Reshaping a minibinder against a PVC group nucleotidyltransferase domain

A methionine on a helix marks the centre of the site studied here, on a nucleotidyltransferase domain-containing protein from the PVC group of bacteria. A script made swaps in a 77-residue minibinder, building each variant on the running best. All structures and binding outcomes described here came from computation, and none was measured.

Target sequence: MVAEPFFDAGLGEASGRYTVCTHSQPGYELVHGVTMSSASISEHVMVAAVASLRQCPDVEAAYLLGSAAANRLRGDSDVDVAILPIRGMEISAERRIALTGELAGIFSRPVDLGVLSTRNVVYAKEAITKGRILFARDPIVIARFAMLVLSMYASLQEARREVLRAYAA

Starting binder: ESFFSEALDSFMKYHAPGMSAKTIILIVFKVIKQFKGGGIPVDVDEVLEKLKAYLKKRSPDDDWEEIIASFAKELKQ

The predicted pose of the binder on its target:
């Protein structure tokens, strides 16, 4: 029997993002101010978020994007999350709403939840080049997706350059 | 036979033909970096050996040994 109670999903240390002078406010619901220099999400908050996402059987992988991925969170900025559906599945509007709300509770911030596909190559390319993988069920699938997206993006950029060169001639 | 090696085989078969060698190297490099940043282990030596072998077949006169060695050094940090 392994006693690992320290992995219980507490959001307390995640409040490090609210460090500063607000913990001294008596008589309030624990309203936490956000520092201008607060930058990153605590590990146990990330563990809770990953656990929530992994429980969704239609989600293949998830990525952190934007300022959270860059460790540059500010104040009340949103946490940007992108999810990749399992091949052949779509993420229902109901699932997106439920996931967004659950993650917002875990992060104690608004969450912007996007869905990855090859239909928006620019968005997917941003997730792959600037995002951080939160989890992946099958690393082969994620590696193939990344290489496919970057291949499509490279082809798009080459076609664009050829058009611009011809026009400028 | 790693998961990344299987994905790389697919990429080399279906997507790398018709790309410049520079683009191929950059794509593989970016994916390795994302995986390392996500804590997903990648056998970098295996991947770069496959990449080198592929590039040598395409362009045997080029100095891929030096280029691949610098990638290996950078990625193992």
């Amino acid at each position: 029997m392994v006693a690992e109670p320290f992995f219980d999903a507490g959001l307390g240390e995640a409040s490090g993002r609210y460090t500063v002078c607000t913990h001294s406010q008596p008589g309030y619901e624990l309203v936490h101010g956000v520092t201008m220099s607060s930058a990153s999400i605590s590990e146990h908050v990330m563990v809770a978020a990953v656990a929530s996402l992994r429980q969704c059987p239609d989600v293949e992988a998830a990525y952190l994007l934007g300022s959270a991925a860059a460790n540059r969170l500010r104040g009340d900025s949103d946490v940007d999350v992108a999810i990749l559906p399992i091949r052949g599945m779509e993420i229902s509007a109901e699932r997106r709403i439920a996931l967004t709300g659950e993650l917002a509770g875990i992060f104690s911030r608004p969450v912007d939840l996007g869905v990855l596909s090859t239909r928006n190559v620019v968005y997917a390319k941003e997730a792959i080049t600037k995002g951080r993988i939160l989890f992946a069920r099958d690393p082969i699938v994620i590696a193939r997706f990344a290489m496919l997206v970057l291949s499509m993006y490279a082809s798009l950029q080459e076609a664009r350059r050829e058009v611009l060169r011809a026009y400028a001639a | 036979e790693s998961f990344f090696s299987e994905a790389l085989d697919s990429f080399m078969k279906y997507h790398a033909p018709g790309m410049s060698a520079k683009t191929i190297i950059l794509i593989v490099f970016k994916v390795i970096k994302q995986f390392k940043g996500g804590g997903i282990p990648v056998d970098v030596d295996e991947v770069l050996e496959k990449l080198k072998a592929y590039l040598k077949k395409r362009s045997p006169d080029d100095d891929w040994e030096e280029i691949i060695a610098s990638f290996a050094k950078e990625l193992k940090q």

That methionine, Met147, lay against Phe4 and Phe11 from the binder's first helix and Ile27 and Val31 from its second. Binder Gln34, Phe35 and Ile40 gathered around Ile133 on a target strand. In what follows, Tyr63 and all residues numbered above 100 belong to the target, and every swap is in the binder.

The first variant combined F3W, H15Y and I27T. In the first helix, Phe3 had rested on Pro139 and Ile140, and His15 on Ser151, while Ile27 had covered Met147 and Leu150. The modelled interface deteriorated sharply, and the binder could not be placed reliably. Polar threonine may have suited that greasy patch poorly, although either larger ring could also have interfered.

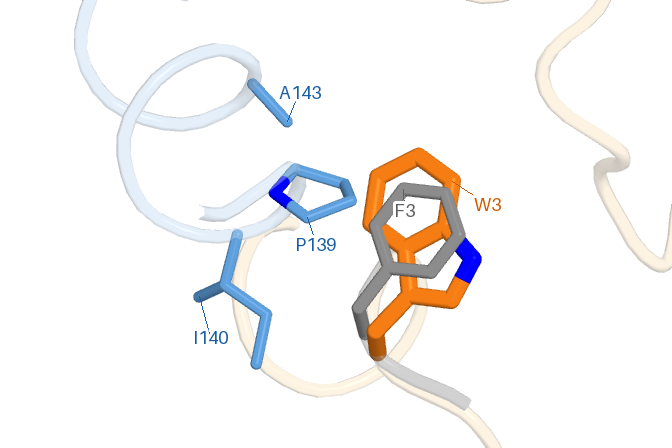
F3W beside target Pro139, Ile140 and Ala143, with the old side chain gray, the new one orange and target residues blue. Here and below, any dashes link polar atoms that lie close in one sampled model; the text goes by what most predictions agree on, which may be fewer bonds.

Next came A7V, Q34H and I40V. Ala7 had faced Ala143 and Arg144, Gln34 had hydrogen-bonded to the backbone of Ala127 and Ile128, and the loop residue Ile40 had touched Ile133 and Pro139. This variant scored far below the start. Val7 reached additional residues, but His34 bonded only to Ile128 and Val40 merely grazed Ile133, suggesting a looser hold around the strand.

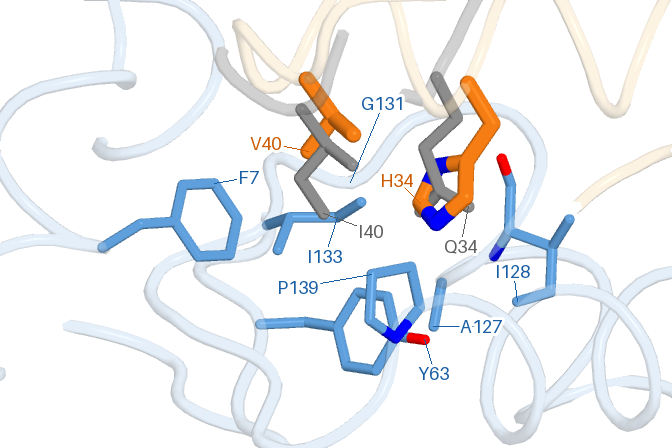
Q34H and I40V with target Tyr63, Ala127, Ile128, Ile133 and Pro139.

The swaps L8F, M19Q and I27W changed a leucine that skimmed Met147, a loop methionine against Ser151, and the isoleucine over Met147 and Leu150. Together they were predicted to be strongly deleterious. No dependable pose emerged, so crowding of Met147 by the added rings was only a possible explanation.

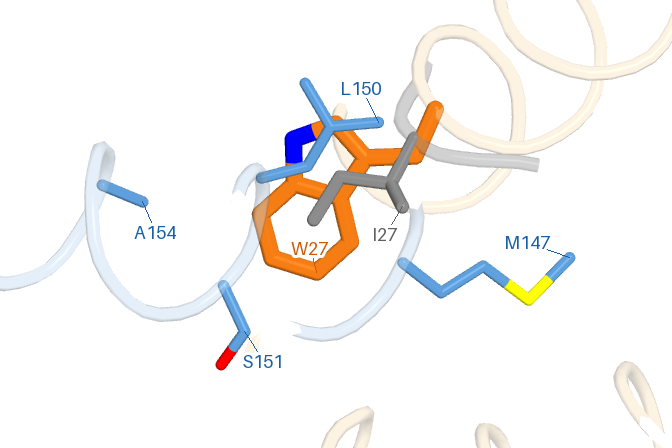
I27W near target Met147, Leu150, Ser151 and Ala154.

Q34N and F35H altered neighbours in the second helix. Besides its backbone bonds, Gln34 had lain against Tyr63, Ile128 and Ile133, while Phe35 had sat among Ile133, Pro139, Ile142 and Ala143. The pair scored below the start. Asn34 lost the bond to Ala127, probably because asparagine is a carbon shorter, and His35 touched only Ile142 and Ala143. The effects of the two swaps could not be separated.

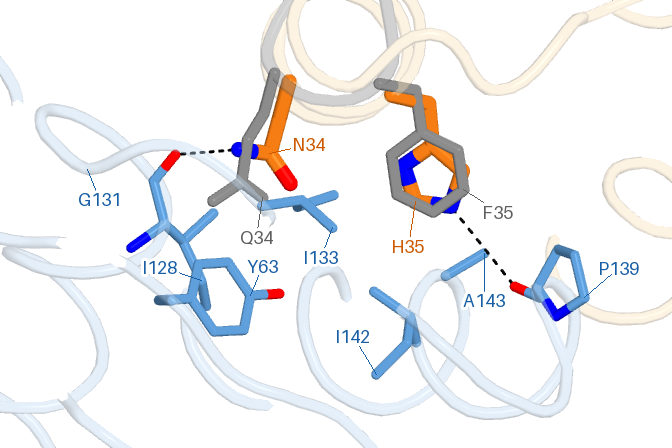
Q34N and F35H among target Ile128, Ile133, Ile142 and Ala143.

Another variant paired two loop swaps, S20L and I40Y. Ser20 had made no lasting contact, whereas Ile40 had leaned on Ile133 and Pro139. The modelled interface improved, and both swaps entered the running best. Tyr40 kept those contacts, added Ala136 and hydrogen-bonded to its backbone, while Leu20 stayed clear of the target. Tyrosine, offering both a packing surface and a hydroxyl, seemed the likelier contributor, though it was not tested alone. Elsewhere, binder Ser10 met Arg144, Ile27 reached Ser151, and His15 moved from Ser151 to Leu148.

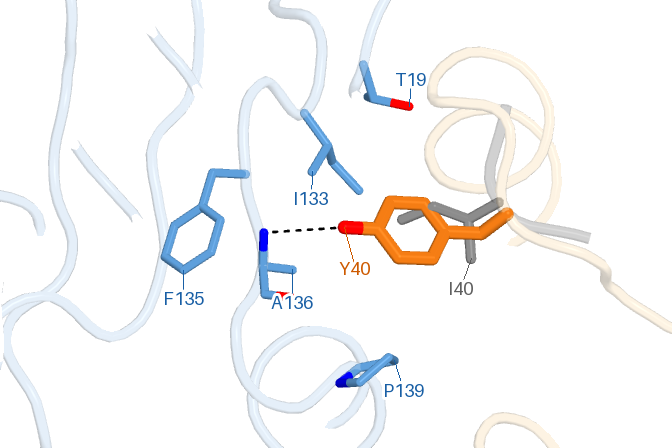
I40Y beside target Ile133, Phe135, Ala136 and Pro139.

A7S and Y40D then replaced the alanine facing Ala143 and Arg144 and the tyrosine bonded to Ala136. The result fell far below the running best and had no trustworthy pose. Both swaps put small polar groups against largely nonpolar surface, and the charge of aspartate would probably have been costly to bury.

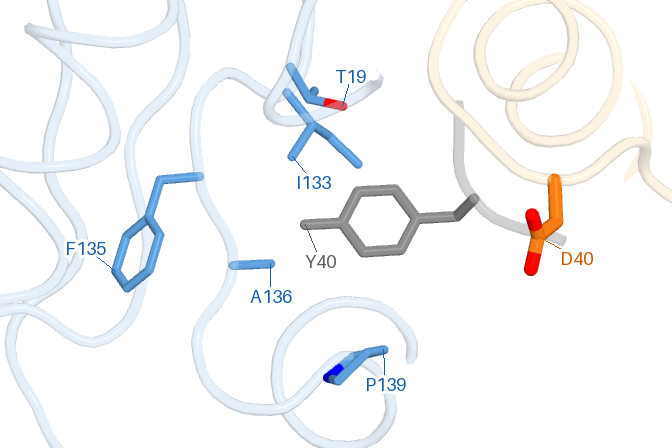
Y40D with target Ile133, Ala136 and Pro139.

F3K, L8W and S10H all lay in the first helix, where Phe3 now touched Pro139, Ile140 and Ala143, Leu8 brushed Met147, and Ser10 met Arg144. A severe deterioration of the modelled interface followed, leaving the binder's position uncertain. Losing the ring at position 3 or forcing tryptophan in beside Met147 might have been responsible.

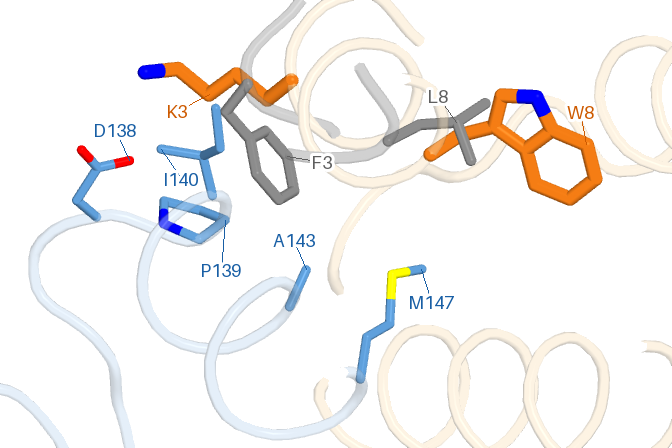
F3K and L8W near target Pro139, Ile140, Ala143 and Met147.

The same helix received F3R, F4W and L8M. Phe3 had covered the patch around Ile140, Phe4 had pressed on Met147, and Leu8 had only just reached it. The set was predicted to be deleterious. Arg3 formed a salt bridge with Asp138 but left Pro139 and Ala143, Trp4 moved from Met147 to Ile140 and Ala143, and Met8 remained marginal. The new charge pair apparently did not make up for the disturbed packing.

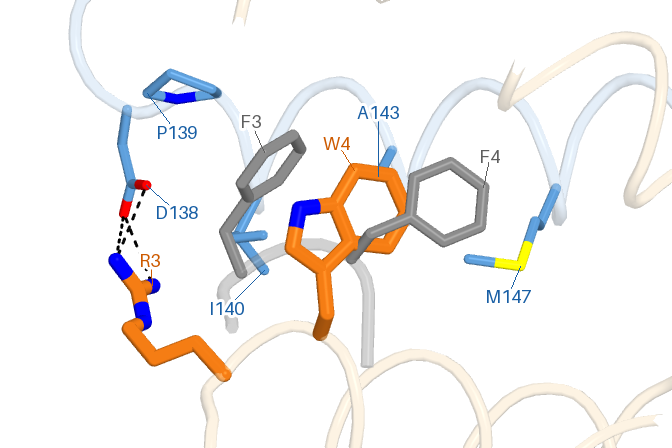
F3R and F4W with target Asp138, Ile140, Ala143 and Met147.

In the variant carrying F4N, K22R and I27V, the old Phe4 and Ile27 had both touched Met147, while Lys22 in the second helix had no regular partner. It scored far below the running best, with no convincing placement. Removing hydrocarbon from two neighbours of Met147 plausibly left the methionine poorly covered.

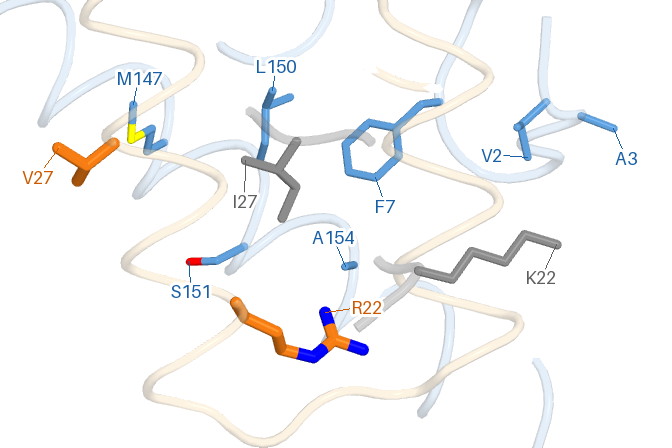
I27V and K22R, with target residues including Met147, Leu150 and Ser151.

Q34Y and F35Y came next. Gln34 by now bonded to the backbone of Gly131 as well as Ala127 and Ile128, and Phe35 still lay between Ile133 and the helix bearing Ile142. The modelled interface deteriorated greatly, and its geometry was unresolved. A rigid tyrosine probably could not reproduce the bonds of the glutamine amide, and position 35 may have lacked room for a hydroxyl.

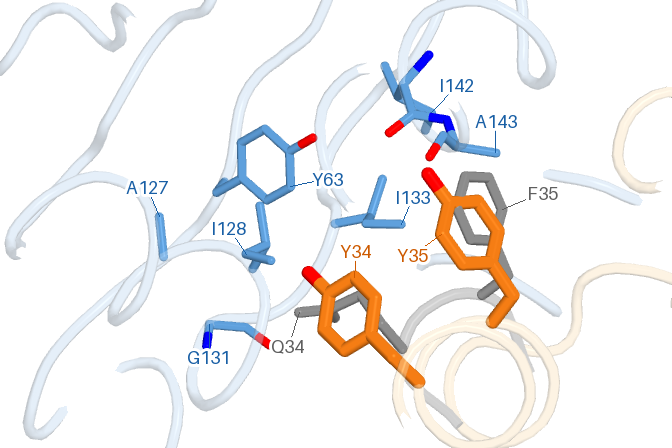
Q34Y and F35Y among target Ala127, Ile128, Gly131, Ile133 and Ile142.

F3V and Y40W exchanged the two binder rings that touched Pro139, one also reaching Ile140 and Ala143, the other Ile133 and Ala136. The prediction was strongly deleterious. The binder shifted, Val3 lost Ala143, and Trp40 kept the tyrosine's packing partners without its hydrogen bond. This suggested that aromatic bulk alone was insufficient at position 40, although the smaller residue at position 3 may have mattered as much.

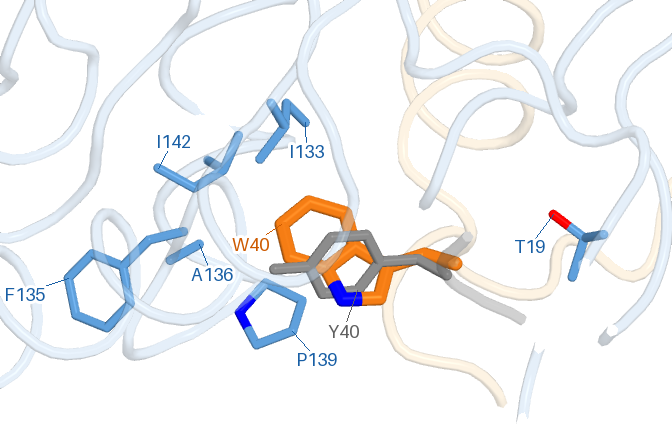
Y40W beside target Ile133, Ala136, Pro139 and Ile142.

K22W, K33V and F35I changed the second helix. Neither lysine had engaged the target consistently, but Phe35 had contacted Ile133, Pro139, Ile142 and Ala143. This combination scored far below the running best and gave no reliable complex. Valine and isoleucine branch close to the backbone, which may have strained the helix or spoiled the fit at position 35.

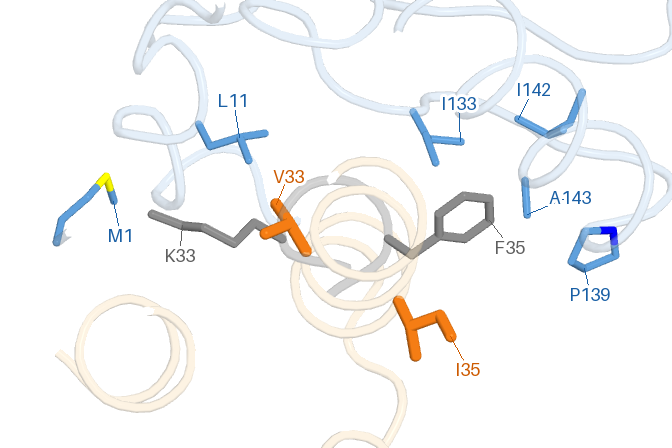
F35I and K33V, with target residues including Ile133, Ile142 and Ala143.

K30R, Y40N and E74K involved a second-helix lysine lying on Leu150, the tyrosine at Ala136, and a fourth-helix glutamate outside the interface. They were predicted to be highly deleterious, and the pose was left in doubt. Asparagine can form hydrogen bonds, but was perhaps too short to span the surface that tyrosine had covered.

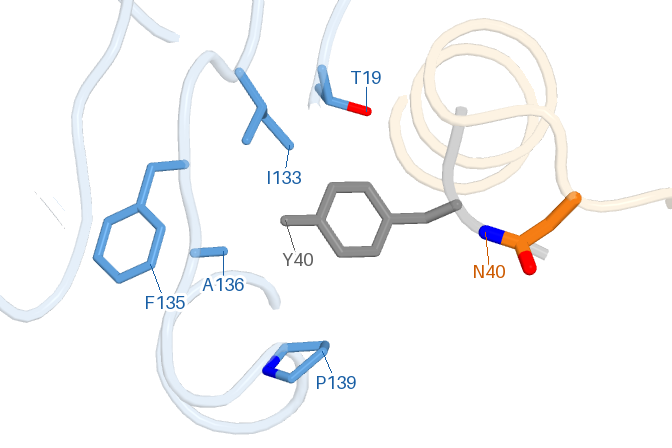
Y40N near target Ile133, Ala136 and Pro139.

F3Y, M19L and A69D replaced the ring on Pro139, Ile140 and Ala143, the methionine on Ser151, and a fourth-helix alanine with no stable contact. The variant scored above the running best and took its place, carrying all three swaps forward. Tyr3 touched Pro139 and Ile140, Leu19 stayed on Ser151, and Asp69 remained off the target. The contacts did not explain the gain.

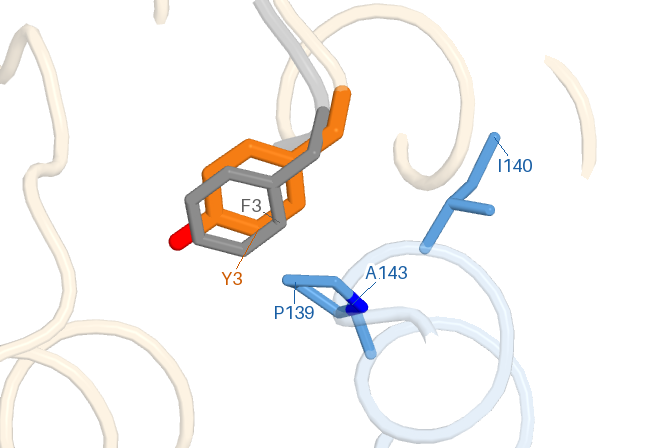
F3Y beside target Pro139, Ile140 and Ala143.

On that background came Y3V, I27W and Q34F. Tyr3 had covered Pro139 and Ile140, Ile27 had spanned Met147, Leu150 and Ser151, and Gln34 had bonded to the backbone around Ile128. The modelled interface deteriorated steeply, yielding no credible pose. A phenylalanine side chain cannot make those bonds, and tryptophan may again have been too large at position 27.

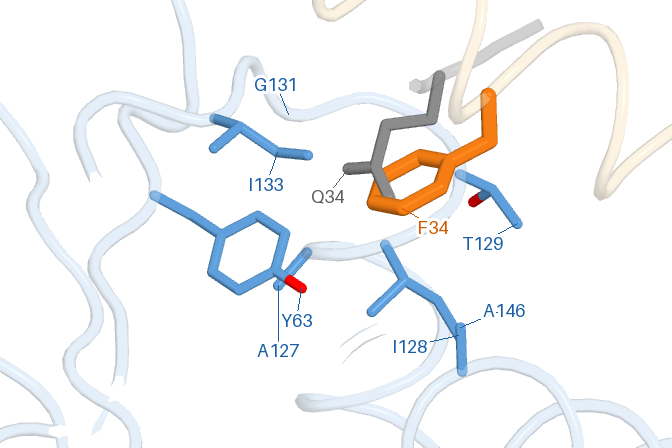
Q34F among target Tyr63, Ala127, Ile128, Gly131 and Ile133.

F35H, G38S and F71Y were tried together. Phe35 had occupied its hydrophobic patch, Gly38 at the end of the second helix had scarcely met Ile133, and Phe71 in the fourth helix had no persistent target contact. The swaps were predicted to be beneficial, and all joined the running best. In a shifted pose, Ser38 lay against Ile133 and hydrogen-bonded to its backbone, while binder Ser10 bonded to Arg144. His35 retained Ile133, Ile142 and Ala143, and Tyr71 stayed outside the interface. Since F35H had earlier scored below the start alongside Q34N, the new serine bond was an appealing explanation, but no variant isolated it.

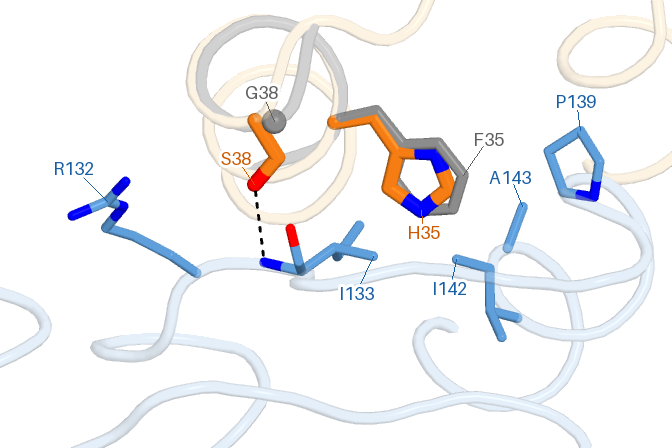
F35H and G38S with target Arg132, Ile133, Ile142 and Ala143.

Y3W and F11A altered Tyr3, now against Pro139, Ile140 and Ala143, and Phe11, against Met147. This variant scored far below the running best. The binder moved, Trp3 lost Pro139, and the bonds from Ser10 to Arg144 and from Gln34 to Ala127 disappeared. Ala11 still touched Met147, but a methyl group presumably covered it less well than a ring.

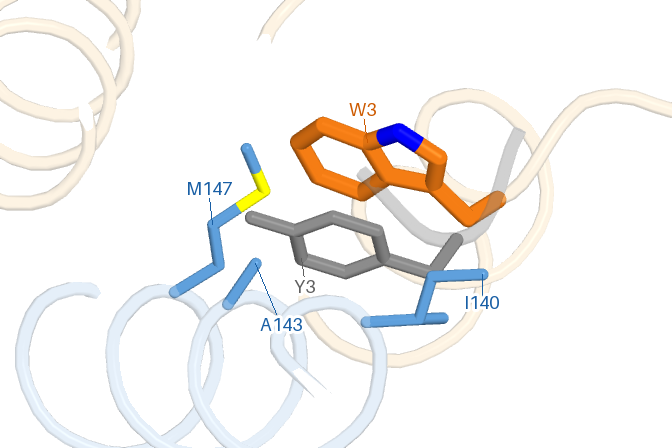
Y3W near target Ile140, Ala143 and Met147.

The best design overall thus carried F3Y, M19L, S20L, F35H, G38S, I40Y, A69D and F71Y. It scored far above the start, and its interface was predicted with confidence.

Final binder: ESYFSEALDSFMKYHAPGLLAKTIILIVFKVIKQHKGSGYPVDVDEVLEKLKAYLKKRSPDDDWEEIIDSYAKELKQ

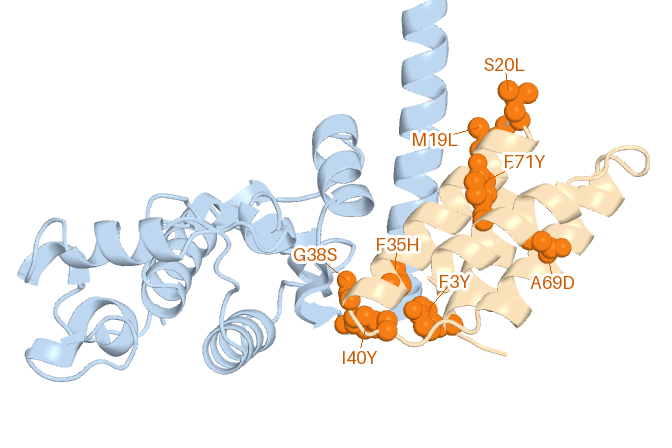
The final complex, with the target pale blue, the binder pale orange and side chains that differ from the start as orange spheres.

The predictions favored a binder that enclosed the target's Met147 with hydrophobic side chains, namely Phe4, Phe11, Ile27 and Val31, and laid phenylalanine or tyrosine at position 3 over Pro139 and Ile140. Around the strand they favored side chains that bonded to the target's backbone: glutamine at 34 for Ala127, Ile128 and Gly131, serine at 38 for Ile133, and tyrosine at 40 for Ala136. Position 35 accommodated phenylalanine or, in the company of Gln34 and Ser38, histidine.

Because swaps always came in groups, the cautions apply less firmly to any single position. The predictions went against designs that shrank the residues around Met147, put bulky rings at 8 or 27, placed a charge, valine or tryptophan at 3, or replaced Ala7, Gln34 or Tyr40. What they favored was close hydrophobic cover on the target's helix, bordered by polar groups of suitable length to reach its exposed backbone.